Tuning a minibinder against a HAD superfamily hydrolase

The starting design is a 64-residue minibinder with three helices, modelled against a HAD superfamily hydrolase from Flavobacteriaceae. All the structures and outcomes here come from computation, and none has been checked at the bench.

Target sequence: MTNNYIIFDMDGVLLDSEPMHQEIIYETFQLKGIPFDKTYIQTLTGMSAFPMWEKVKRDAQRTESVEELMQFHRNYFFKRLPEMKVPLVPHIKEVLEKFKNEGKHLSLASSSGRKLIDIFTQQTNIAHYFEVIMSGDDVQYSKPNPEIFLKVAQWYGLPATQFTVIEDSTNGVKAAKSANMKCIGFDNPLSGGQDLSQADLLIHSMQELL

Starting binder: MSEEERERIEREAKVLASRMLEYFGERGLDIKKMTWLELKKLALDYFEFYDPQVIDAAVDIVLS

The binder's first helix lies by target Phe50, Glu54 and Glu67, and its second runs along target Gly136 to Gln140. The following loop meets target Met70, His73, Arg74 and Phe77, and the third helix begins against target Ser111 and Ser142. Every swap is made on the binder and compared with the current lead, initially this design.

In the variant with Phe49 to Thr and Asp56 to Leu, the binder's predicted hold on the target is much weaker. Loop residue Phe49 had rested against target His73, Arg74 and Phe77, while Asp56, in the third helix, hydrogen-bonded to target Ser142. Thr is much smaller than Phe, and Leu's side chain cannot hydrogen-bond. Either could matter, but no reliable pose emerges.

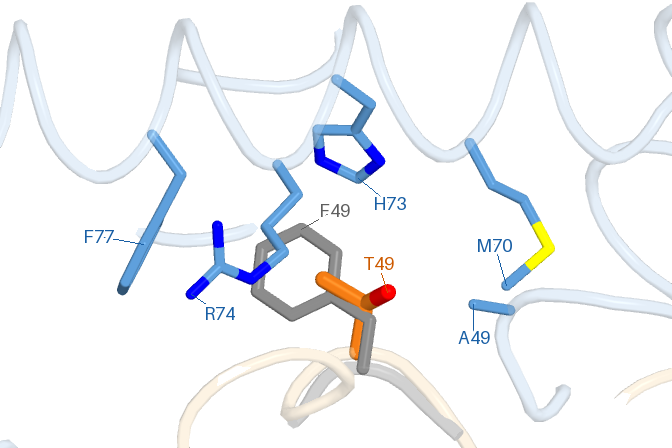
Phe49 to Thr, overlaid on the earlier pose near target His73, Arg74 and Phe77, with the old side chain gray, the new one orange and target residues blue. Only one of the repeated predictions is pictured each time, with dashes for its possible hydrogen bonds; a bond that most other predictions lack is treated as absent in the text.

Now, when it comes to Trp36 to Arg, modelled binding stays about where it was. In the second helix, Trp36 touched target Gln140. Arg keeps that contact, hydrogen-bonds to the Gln140 backbone and reaches target Tyr141. Elsewhere, binder Asp45 comes near the like-charged target Asp137, so gains and losses may cancel. The swap is not kept.

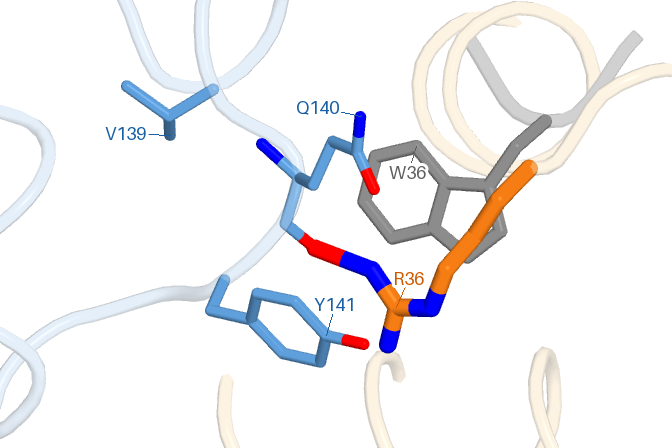
Trp36 to Arg beside target Val139, Gln140 and Tyr141.

The Phe49 to Tyr variant's predicted affinity drops sharply. It cannot be placed reliably, although the only addition is a hydroxyl. I infer that the site by target His73, Arg74 and Phe77 has little room for an extra polar group.

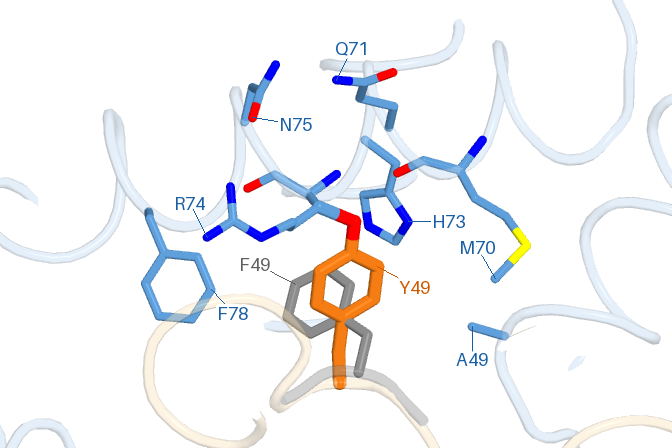
Phe49 to Tyr near target Met70, His73 and Arg74.

Combining Phe47 to Met, Glu48 to Met and Asp56 to Glu has the computed consequence of greatly weakened binding. In the loop, Phe47 only grazed target Gln71 and Arg74, while Glu48 touched target Leu116 and hydrogen-bonded to the Gly113 backbone. The longer Glu56 might misalign the bonds to target Ser142, but with three swaps and no dependable pose, the cause is open.

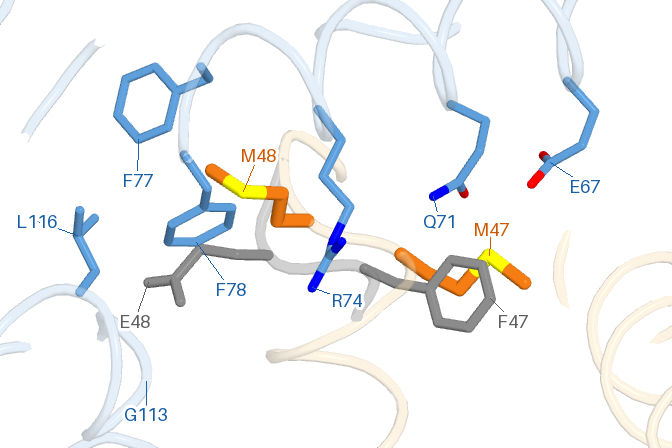
Glu48 to Met and Phe47 to Met near target Gln71, Arg74 and Gly113.

In the presence of Glu48 to Leu and Asp51 to Glu, modelled binding appears diminished. Leu48 trades target Gly113 and Leu116 for Phe77 and Phe78, while loop position 51 only skims target Ser48 either way. Binder Glu12 and Val15 also lose touch with target Phe50 and Glu67, respectively. The new greasy contacts apparently do not make up for the losses.

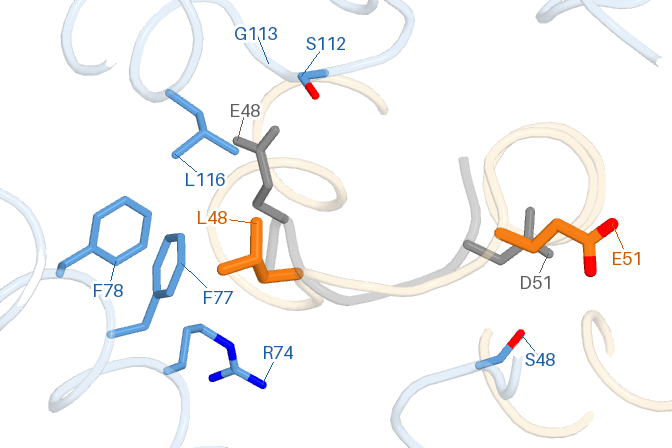
Glu48 to Leu and Asp51 to Glu near target Ser48, Phe77 and Phe78.

With Glu12 to Lys, the expected hold is far weaker. Glu12, in the first helix, lay against target Phe50, and the variant has no trustworthy pose. Reversing the charge may upset the binder's own arginine-rich helix, but the contacts do not explain the result.

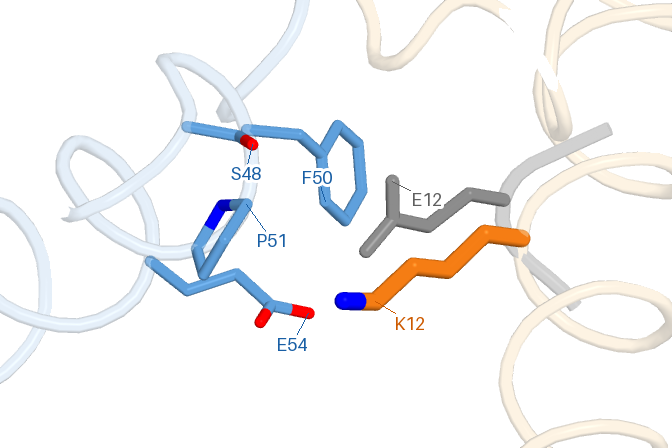
Glu12 to Lys near target Phe50, Pro51 and Glu54.

When it comes to Pro52 to Arg, predicted binding gets much worse. Pro52 starts the third helix, nestling against target Ser111 while its backbone hydrogen-bonds to Ser142. No convincing pose remains, perhaps because a long, charged chain cannot stand in for that compact, rigid ring.

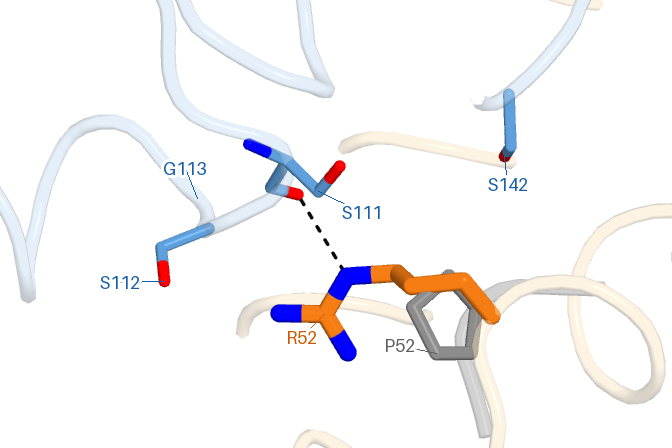
Pro52 to Arg near target Ser111 and Ser142.

For Lys41 to His, Glu48 to Gln and Phe49 to Trp together, computed affinity decreases steeply. Lys41, in the second helix, only brushed target Asp137. Gln removes Glu48's charge, and Trp brings a larger ring to Phe49's site. Crowding there is plausible, but the pose is uncertain and the swaps cannot be separated.

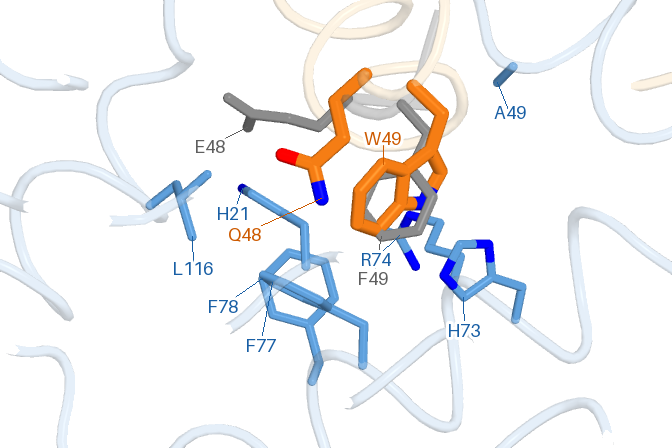
Phe49 to Trp and Glu48 to Gln near target His73, Arg74 and Phe77.

The predicted consequence of Pro52 to Lys is severely weakened binding. As with Arg, the binder finds no settled position, again suggesting that a long, positive side chain is a poor substitute for proline beside target Ser111 and Ser142.

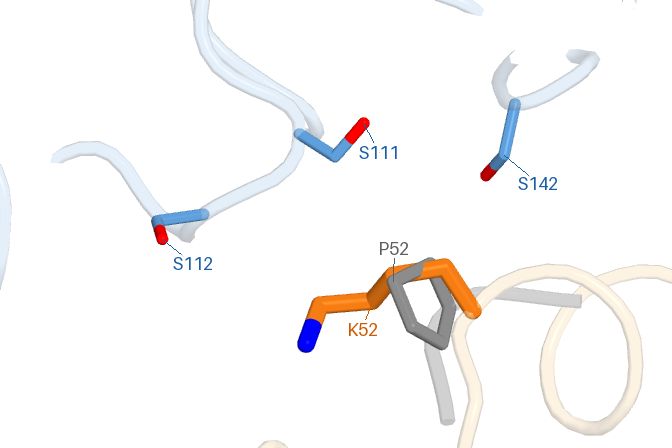
Pro52 to Lys near target Ser111, Ser112 and Ser142.

With Lys41 to Leu and Phe47 to His present, modelled binding appears greatly diminished, and the pose is unreliable. Both original residues made only glancing contact with the target, so contacts explain little. Losing a positive charge near target Asp137, or disturbing the binder's fold, could contribute.

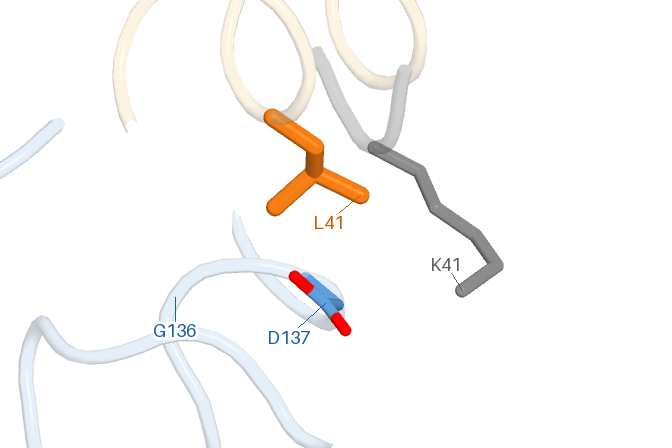
Lys41 to Leu beside target Gly136 and Asp137.

In the Val15 to Arg variant, the predicted hold is stronger. Val15, in the first helix, touched target Phe50 and Glu67. Arg keeps the Phe50 contact and forms a salt bridge with Glu67, so its long stem and charged tip seem to suit an aromatic ring flanked by acids. Binder Glu48 also leaves target Gly113 and Leu116 to touch Phe78 and pair with Arg74. This becomes the current lead.

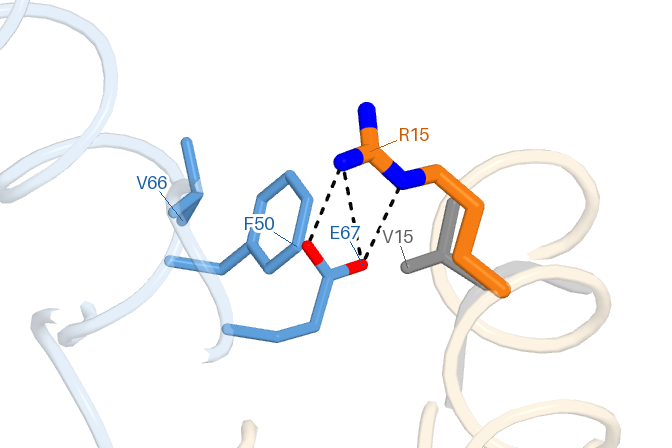
Val15 to Arg beside target Phe50 and Glu67.

As for Tyr23 to Phe with Trp36 to Phe, computed binding gets better. Position 23, in the first helix, still only grazes target Gln71, and Phe36 touches target Gln140 as Trp did. Binder Arg19 loses contact with target Glu67. These contacts do not account for the gain, and neither swap can take sole credit. Both join Arg15 in the current lead.

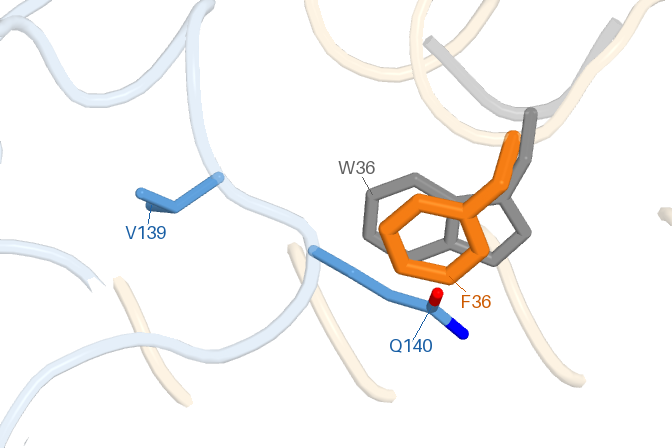
Trp36 to Phe beside target Val139 and Gln140.

The Tyr50 to Arg variant's expected affinity falls a long way. This loop tyrosine lay against target Phe50 and Met70, whereas Arg makes no lasting contact. The binder shifts, breaking the salt bridges from its Arg15 to target Glu67 and its Lys41 to target Asp137. A long, charged chain seems ill suited to this hydrophobic patch.

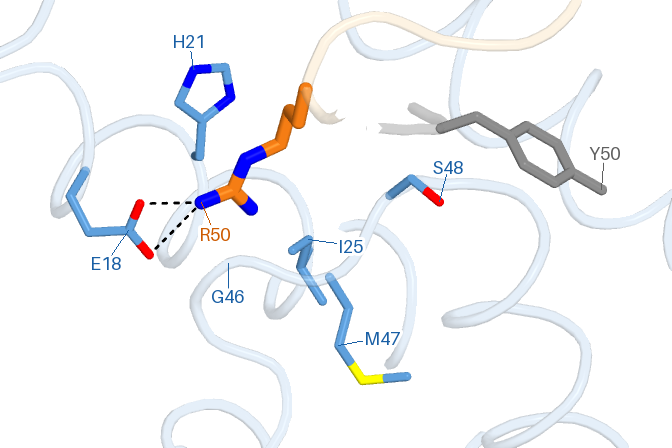
Tyr50 to Arg, with the old binder overlaid on the new pose, near target His21, Met47 and Ser48.

Pairing Arg8 to Gln with Lys40 to Glu results in much weakened predicted binding and no credible pose. In the current lead, the first helix's Arg8 hardly reaches target Ser48, but the second helix's Lys40 hydrogen-bonds to the backbone of target Gly136 and Val139. Glu cannot donate those bonds and brings negative charge near target Asp137, making it the likelier, though unproven, cause.

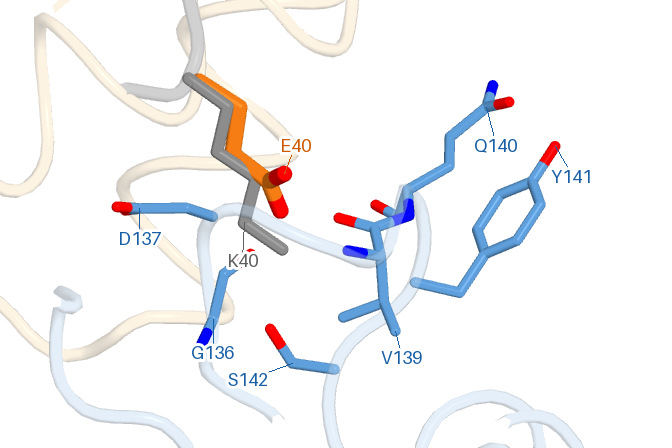
Lys40 to Glu, overlaid on the earlier pose, near target Gly136, Asp137 and Val139.

In the presence of Lys41 to Phe and Phe49 to Val, modelled binding appears heavily diminished. Phe41 cannot keep the current lead's salt bridge to target Asp137, and Val49 probably falls short of target His73, Arg74 and Phe77. Without a reliable pose, either could be responsible.

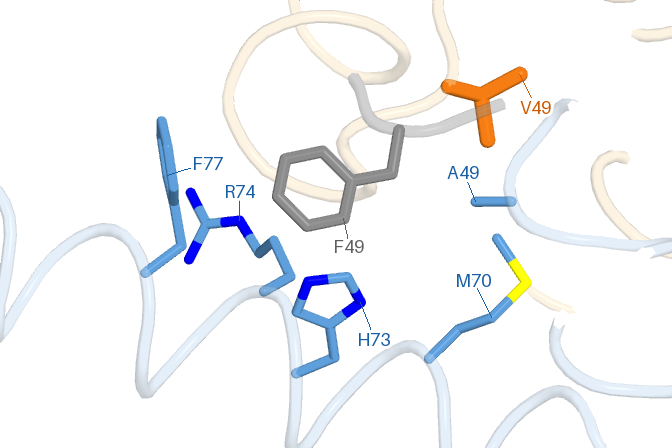
Phe49 to Val, overlaid on the earlier pose, near target His73, Arg74 and Phe77.

With Arg19 to Met, Glu48 to Pro and Tyr50 to Asn, the binder's predicted hold is stronger. In the first helix, Arg19 only skimmed target Gln71, but Met lies across target Phe50, Glu67 and Met70. Pro48 gives up target Phe78 and the salt bridge to Arg74, resting against that arginine instead, and may stiffen the loop. Asn50 exchanges Tyr's ring contacts for hydrogen bonds to the backbone of target Ala49 and Phe50. Binder Arg15 switches its salt bridge to target Glu54, and Leu16 meets target Phe50 as Glu12 leaves it. Met19 may cover the patch Tyr50 vacates, though no swap is isolated. All three are kept.

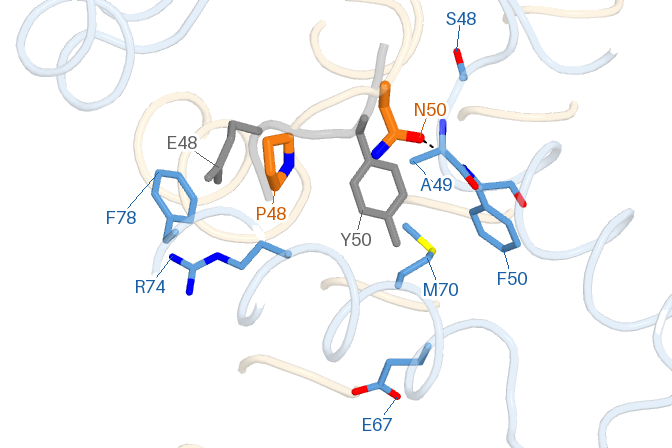
Tyr50 to Asn and Glu48 to Pro near target Ala49, Phe50 and Arg74.

That design is the best overall, with a confidently modelled interface and far better predicted binding than the start. It carries Arg15, Met19, Phe23, Phe36, Pro48 and Asn50.

Final binder: MSEEERERIEREAKRLASMMLEFFGERGLDIKKMTFLELKKLALDYFPFNDPQVIDAAVDIVLS

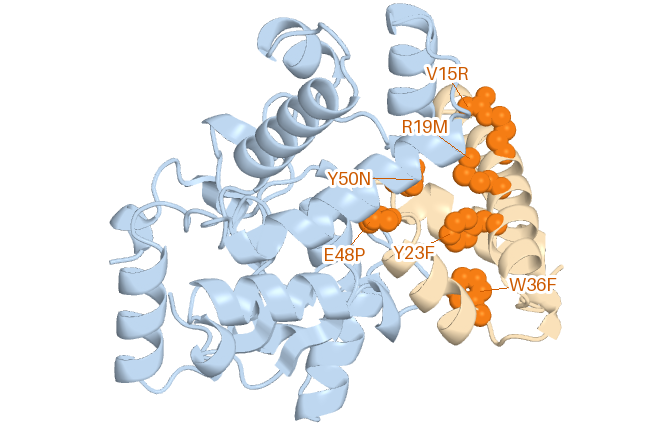
The final complex, with the target pale blue, the binder pale orange and side chains that differ from the start as orange spheres.

For this target, the predictions favor covering its Phe50 and Met70 with nonpolar surface, supplied by binder Leu16 and Met19, with Arg15 reaching a neighboring target glutamate. They favor keeping binder Phe49, which ends up against target His21, His73 and Phe77, between Pro48 and a small, backbone-bonding Asn50. Along target Gly136 to Ser142, the favored binder offers positive Lys40 and Lys41, hydrophobic Leu37 and Leu44, compact Pro52 and hydrogen-bonding Asp56, though the lysines and Asp56 were only changed alongside other swaps. Binder position 36 looks tolerant. The clearest things the predictions advise against in the binder are Tyr at 49, Lys at 12, Arg at 50, and Arg or Lys at 52.